# Fitting a nanobody to a DUF4258 protein

A histidine stands on a helix beside a surface built mostly from strands, where hydrophobic side chains mingle with charged ones. This site belongs to a DUF4258 domain-containing protein from Betaproteobacteria, and the binder is a nanobody. All structures and outcomes here are computed, and none has been tested in the lab.

Target sequence: MAQIPIPFQLSGPMALRLIREIAQDSSRVIVTTHARKRMRERRISLPQVLNCLVKGQIAEGPAQDVHGNWVCTLRWRDAGDFLRVAVALKHDVTTGHKVIVITVMYED

Starting nanobody: QVQLQESGGGLVQPGGSLRLSCAASGDTDDIILVGWYRQSPGKQRELVATILLYEDPDHVYSVKGRFTISRENAKNAWYLQMNSLKPEDTGVYYCHAFLLFSGSSWGQGTQVTVSS

Here is the predicted structure of the unmutated complex.
């Protein structure tokens, strides 16, 4: 009896390639109100977030929502500390694929 | 660490409804995405419904349109409302949380049986 494929279709390496491609164009990177608040509280700049998206590695996920969007976290060593960024990969029928920055934090 | 506890499972007739609950404790501020998965005997666990925290207000869709996930305001609890149940919906339902630092957390599961 053949097994049905697992529901997870996007590998970490594939998600990372897509995120890095999208993040080359910062207009395709959307920062949520929650993430902006966290950035102010923790003194994390947008360039640091973009560096994590372009240079970082997958830390957790990807995990899929029921709409087929993917959620994962990336980490990147920023001057001795790891920056962790949670993102969603979303498709907008009007504007195409985007990276949504959900929250940010330094690792302890 | 986040701990998840499901409840609300049971035996229900075809066409009936059931509401599952998932209560979270521990480092609940780390939760990014909550989902419900089900596992039928002999099959792989499959995603049923999700809710993404922090991006949009509680907008939720199910795989079949018969299931709705919602969040209890001011609490760390989530519900899966299951309507028009069919025997194929029988299985163990797991609450899942995707976390900022700790990967995934899973509940122990609650059995749903749809049978005459």
């Amino acid at each position: 009896m053949a097994q049905i494929p697992i529901p997870f279709q996007l590998s970490g390496p594939m998600a990372l390639r897509l995120i890095r491609e999208i993040a080359q164009d910062s207009s395709r990177v959307i920062v949520t109100t929650h993430a902006r608040k966290r950035m102010r509280e923790r003194r994390i700049s947008l360039p640091q977030v973009l560096n994590c998206l372009v240079k970082g590695q997958i830390a957790e996920g990807p995990a899929q929502d029921v709409h087929g969007n993917w959620v994962c976290t990336l980490r990147w060593r920023d001057a001795g500390d790891f920056l962790r960024v949670a993102v969603a990969l979303k498709h907008d029928v009007t504007t195409g694929h985007k990276v949504i920055v959900i929250t940010v934090m330094y690792e302890d | 660490q986040v701990q998840l506890q499901e409840s609300g499972g049971g035996l229900v007739q075809p066409g009936g409804s059931l509401r599952l609950s998932c209560a979270a404790s521990g480092d609940t501020d780390d939760i990014i995405l909550v989902g419900w998965y089900r596992q039928s005997p002999g099959k792989q666990r499959e995603l049923v419904a999700t809710i993404l925290l922090y991006e949009d207000p509680d907008h939720v869709y199910s795989v079949k349109g018969r299931f709705t996930i919602s969040r209890e305001n001011a609490k760390n609890a989530w519900y899966l409302q299951m309507n028009s149940l069919k025997p194929e919906d029988t299985g163990v339902y797991y609450c899942h949380a995707f976390l900022l630092f700790s990967g995934s957390s899973w509940g122990q599961g609650t059995q749903v049986t749809v049978s005459s």

Numbering runs sequentially along each chain, not by an antibody scheme. Mutations are always in the nanobody, and each variant is compared with the parent, the best design so far.

## 1. F98Y

With F98Y, computed binding goes down sharply. In CDR3, F98 lies against the target's E60, G61, A63, V71, C72 and T73, while the tyrosine variant has no reliable pose. The added hydroxyl may lack room or a partner on this patch.

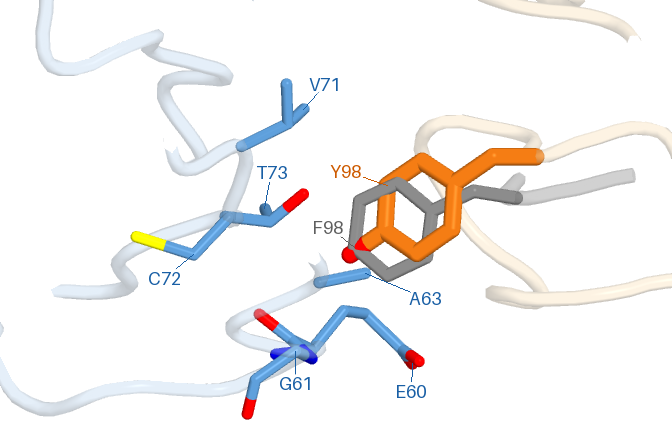
F98Y near target E60, G61, A63 and V71, with the old side chain gray, the new one orange and target residues blue. Dashes in these pictures mark polar contacts in a single prediction; a bond that most other predictions lack is treated as absent in the text.

## 2. P57T

P57T is predicted to bind far worse. This CDR2 proline has no steady hold on the target, so contacts do not explain why the variant cannot be placed with confidence. Proline's rigidity may help shape the loop.

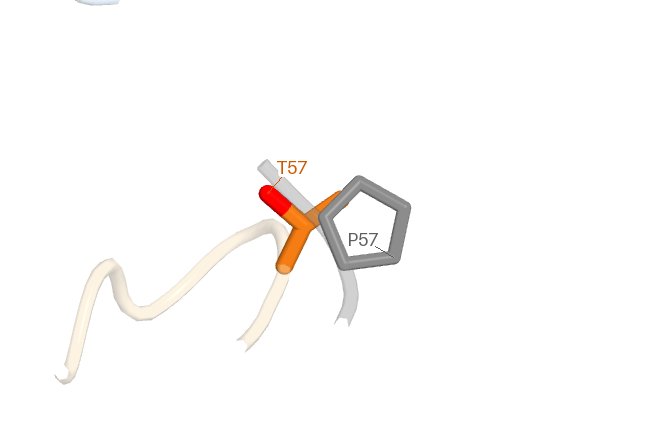
P57T, with no target residue near enough to draw.

## 3. Y54D and F98T

Together, Y54D and F98T bring a large predicted loss. Y54 in CDR2 rests on the target's H34 and I102, and F98 covers the patch around target V71. Swapping both rings for small polar groups probably gives up much of that cover, and no convincing pose remains.

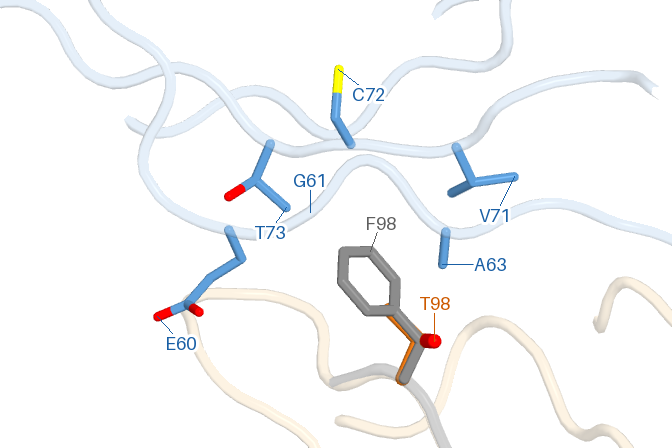
F98T laid onto the parent's pose, near target E60, A63, V71 and T73.

## 4. T50V and Y54W

The T50V and Y54W variant scores far below the parent. T50 in CDR2 touches target D65 and hydrogen-bonds to the backbone of target V66, which valine's side chain cannot do. Tryptophan also enlarges the ring beside target H34. The pose becomes uncertain, and either change could be responsible.

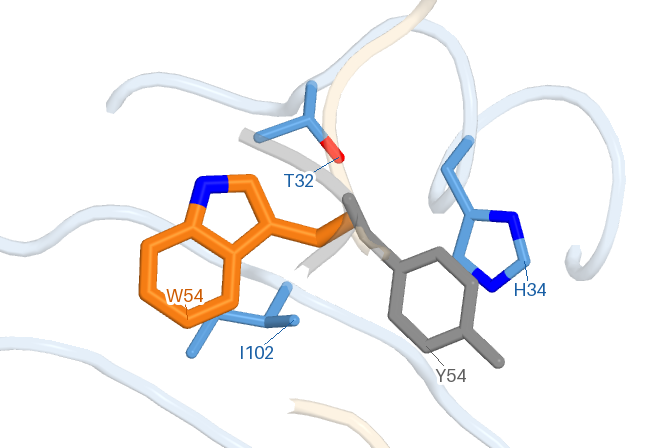
Y54W beside target T32, H34 and I102.

## 5. L100M

With L100M, computed binding goes up. The CDR3 methionine keeps leucine's contacts with the target's R84, A86, T103 and M105, reaches V85 too, and makes a backbone hydrogen bond to R84. Its flexible, unbranched chain may let the loop settle closer to the strand. This variant becomes the parent.

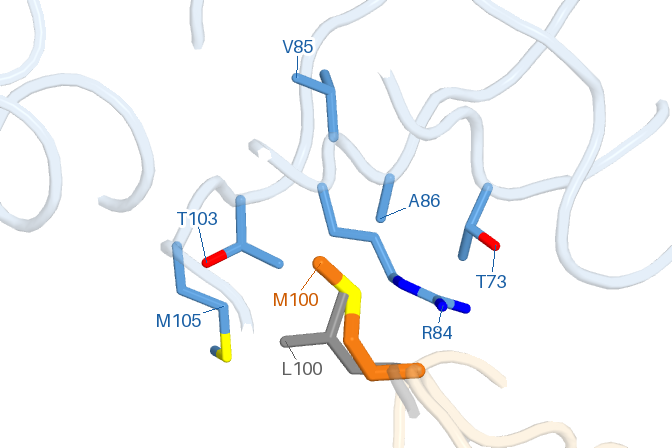
L100M among target R84, V85, A86, T103 and M105.

## 6. I32V

I32V produces a large predicted loss. In CDR1, isoleucine and valine both touch the target's A86 and I102, so the contacts offer no explanation for the cost of removing a methyl group in this parent.

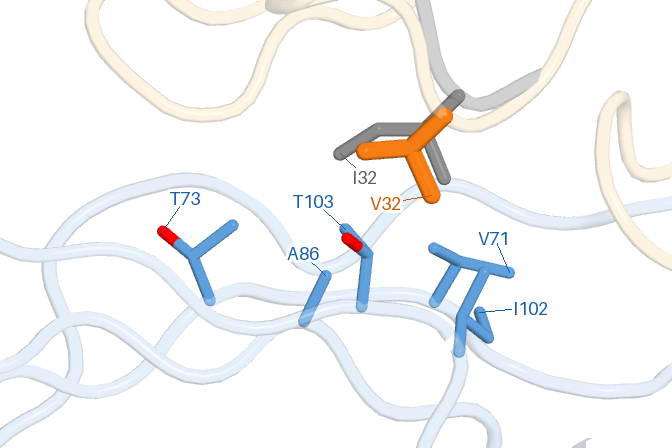
I32V near target A86 and I102.

## 7. L33N and F101M

Combining L33N with F101M sends computed binding far down. L33 in CDR1 grazes the target's A63, Q64, D65 and V71, whereas asparagine brushes only V71. In CDR3, M101 keeps phenylalanine's partners, target R84, M105 and E107.

The pose shifts, however. Nanobody D30 gains salt bridges to target R38 and R42, and nanobody Y54 hydrogen-bonds to target D65. Meanwhile, the binder's T50 loses target D65 and V66, and its L52 leaves target I102. The new polar contacts apparently do not compensate.

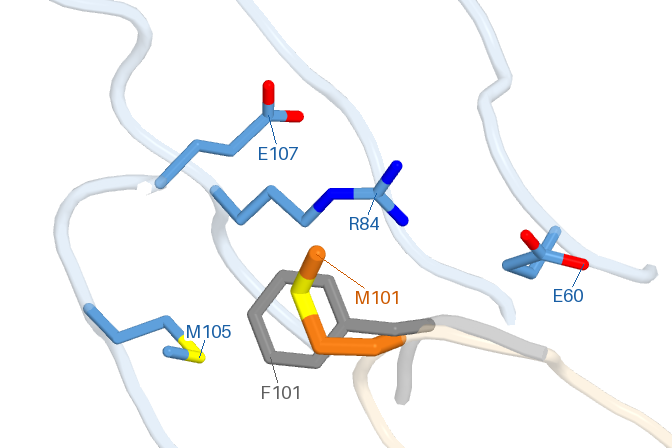
F101M near target R84, M105 and E107.

## 8. L33I

L33I scores far below the parent. Leucine only skims the target around D65 and V71, yet its isomer leaves the pose unresolved. Side-chain shape may matter here, perhaps for the nanobody's own packing.

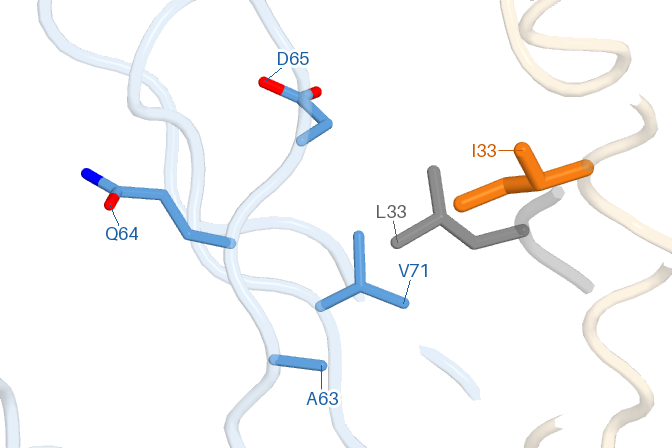
L33I beside target A63, Q64, D65 and V71.

## 9. Y54T and F101Y

The pairing of Y54T and F101Y is predicted to bind much worse. Threonine removes the ring lying on target H34 and I102, while tyrosine adds a hydroxyl near target R84, M105 and E107. With no dependable pose, their effects cannot be separated.

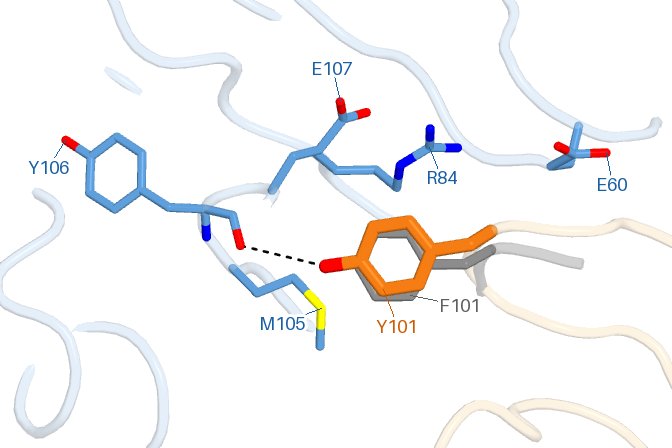
F101Y near target R84, M105 and E107.

## 10. Y54F and M100W

Computed binding drops steeply with Y54F and M100W. The first removes a hydroxyl from the ring beside target H34. The second puts a rigid double ring where methionine fits between target R84 and M105. Crowding could explain the uncertain pose, though the missing hydroxyl may also matter.

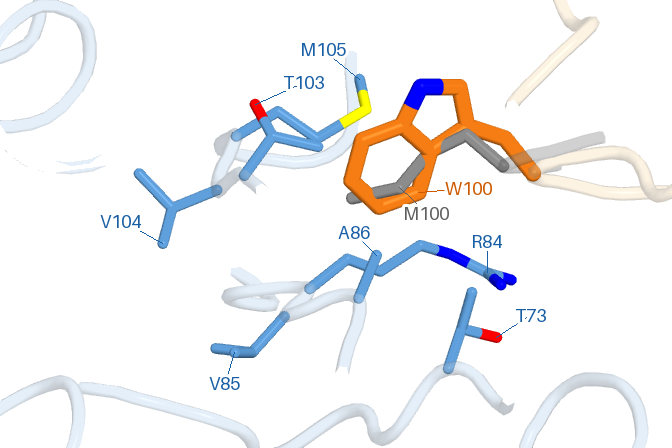
M100W among target R84, A86, T103 and M105.

## 11. L52F and E55K

L52F with E55K gives a large predicted loss. In CDR2, leucine touches target V71 and I102, but phenylalanine keeps only I102. E55 forms a salt bridge with target K90, whereas K55 finds no steady partner. Like charges now lie near each other, a plausible share of the cost.

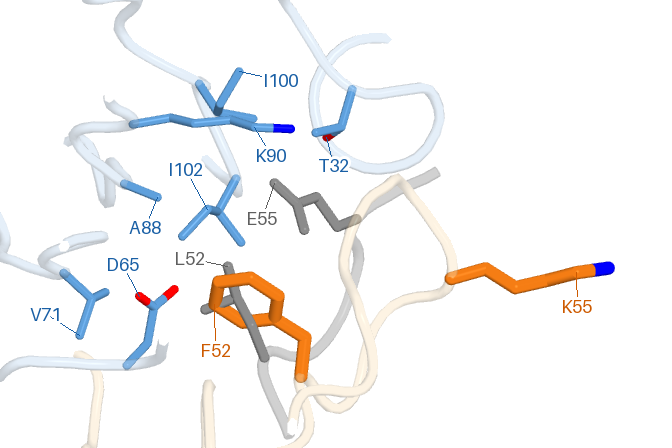
L52F and E55K near target V71, K90 and I102.

## 12. F98Y and F101W

A variant carrying F98Y and F101W scores far below the parent and cannot be placed reliably. Both CDR3 rings grow, the first over target G61 and A63, the second beside target R84. F98Y was costly alone, so this says little about tryptophan.

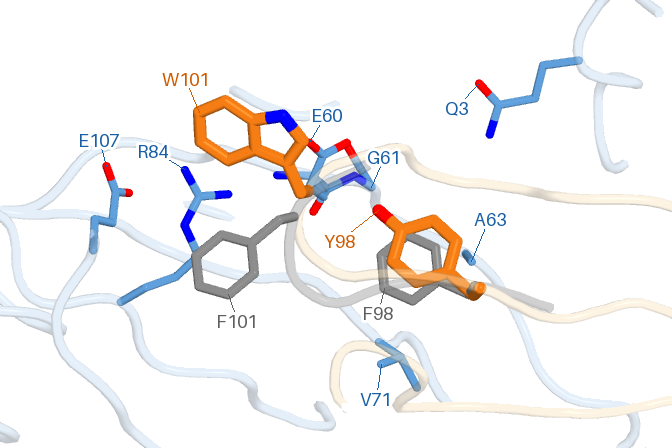
F98Y and F101W laid onto the parent's pose, near target G61, A63, R84 and E107.

## 13. L33N and F98W

With L33N and F98W, the design is predicted to bind far worse. Both positions border target A63 and V71, so one patch receives a polar amide and a bulkier ring. No trustworthy pose emerges to show which is the greater obstacle.

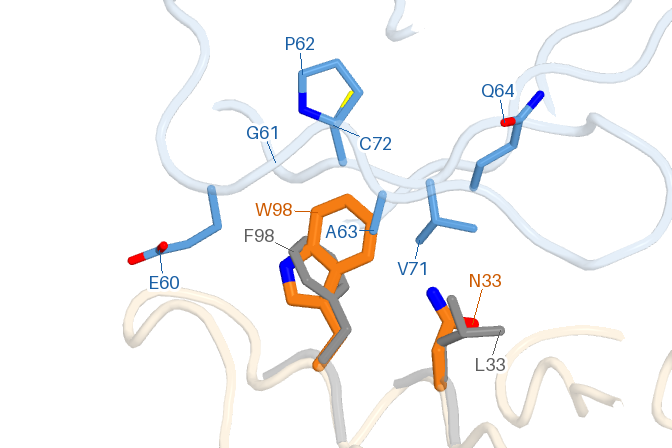
L33N and F98W laid onto the parent's pose, near target G61, A63, Q64 and V71.

## 14. M100D

M100D takes computed binding far down and leaves the pose in doubt. Methionine lies along the target's R84, V85, A86, T103 and M105. An arginine neighbour might seem to invite aspartate, but the position appears to need nonpolar packing, which a short, charged group supplies poorly.

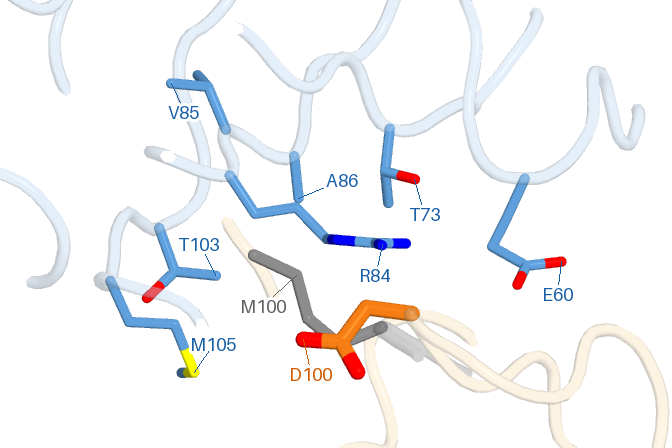
M100D laid onto the parent's pose, near target R84, A86, T103 and M105.

## 15. F101W and G103N

F101W plus G103N scores far below the parent. Of phenylalanine's target partners, R84, M105 and E107, tryptophan retains only M105. G103 in CDR3 makes a backbone hydrogen bond to target E60, which asparagine merely brushes. Nanobody T50 also loses its bond to target V66. Either the larger ring or the loss of glycine's flexibility could unsettle the fit.

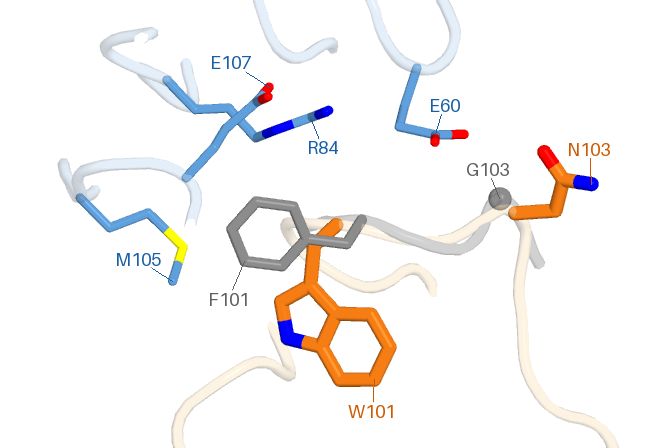
F101W and G103N near target E60, R84, M105 and E107.

## 16. I32V and L99S

I32V together with L99S brings a predicted gain. V32 keeps target I102 but loses A86. In CDR3, L99 grazes target E60, and serine grazes target T73 as well. Nanobody M100 gives up target V85 and gains a backbone hydrogen bond to T73, while nanobody L33 settles onto target V71.

I32V alone was a large predicted loss on the same parent, so serine makes the difference in this pairing, perhaps by letting CDR3 reseat. L99S is not tested alone. Both mutations pass into the new parent.

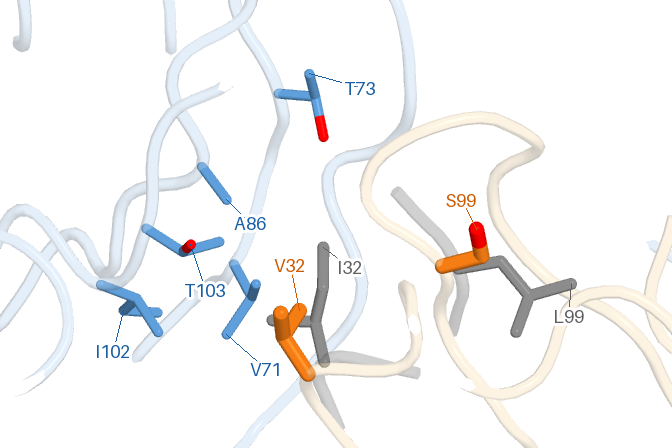
The I32V and L99S variant near target V71, T73, A86 and I102.

## 17. T50G and S102D

For T50G and S102D, the predicted loss is large. In this parent, T50 touches and hydrogen-bonds to target D65, while glycine makes no lasting contact. D102 in CDR3 skims target E60 as serine did, but brings a like charge. Both the lost bond and repulsion could contribute.

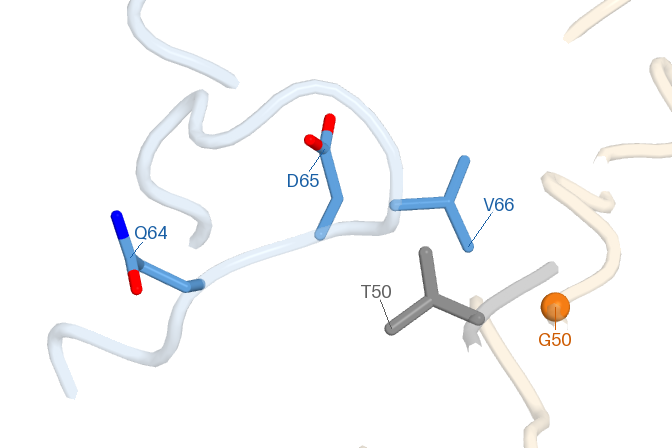
T50G beside target Q64, D65 and V66.

## 18. L52I and Y54W

The L52I and Y54W variant is predicted to bind worse. Isoleucine sits more firmly on target V71 and I102 than leucine does in this parent, and nanobody V32 regains target A86. Tryptophan keeps target I102 but trades H34 for T32 and I100. The added packing may not repay leaving the histidine, although neither mutation is isolated.

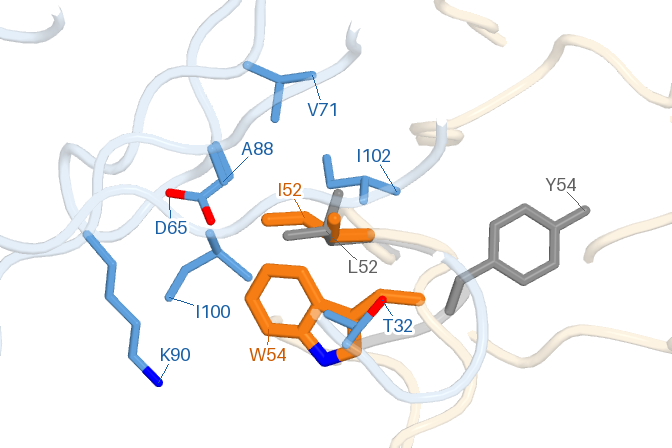
L52I and Y54W near target T32, V71, I100 and I102.

## 19. S104Y

S104Y leaves computed binding about level. In CDR3, tyrosine rests on target A63, which serine only brushes, and nanobody M100 adds packing on target T73. Nanobody L33 and Y61, however, lose target V71 and V66 respectively. These changes may cancel, and the parent is kept.

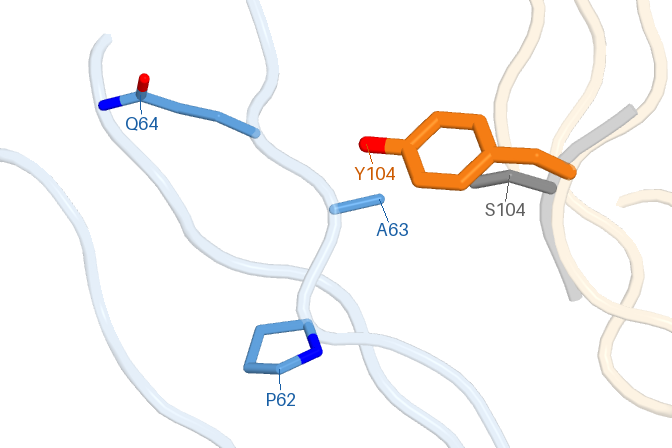
S104Y beside target P62, A63 and Q64.

## What this target wants

The best design is variant 16, which carries I32V, L99S and L100M. It has a confidently modelled interface and is predicted to bind far better than the starting nanobody.

Final nanobody: QVQLQESGGGLVQPGGSLRLSCAASGDTDDIVLVGWYRQSPGKQRELVATILLYEDPDHVYSVKGRFTISRENAKNAWYLQMNSLKPEDTGVYYCHAFSMFSGSSWGQGTQVTVSS

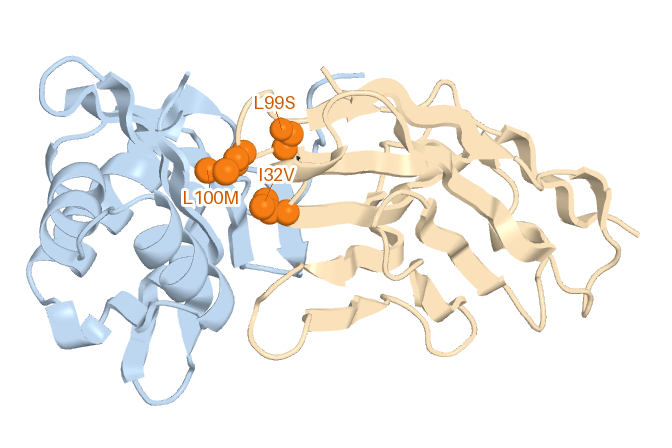
The final complex, with the target pale blue, the nanobody pale orange and side chains that differ from the start as orange spheres.

The predictions favor closely fitted nonpolar side chains on the target's strands. In CDR3, that means phenylalanine at 98 over target G61, A63 and V71, and flexible methionine at 100 against target A86, T103 and M105. The backbones of nanobody M100, F101 and G103 add hydrogen bonds to target T73, R84 and E60. In CDR1, leucine is preferred at 33, while valine at 32 is favored only alongside a small serine at 99.

CDR2 supplies much of the polar chemistry: T50's hydroxyl meets target D65, D56 hydrogen-bonds to target T33, and E55's negative charge pairs with target K90. Its Y54 ring covers target H34 and I102. Framework residues L47 and Y61 rest on the target's V66. Evidence for keeping T50, Y54, E55, F101 and G103 comes only from paired mutations, so their individual worth is uncertain.

The predictions argue most directly against a hydroxyl on the nanobody's ring at 98, aspartate at 100, isoleucine at 33 and threonine in place of P57. They also give little reason to add bulk, since no variant that introduces a larger aromatic side chain scores above its parent.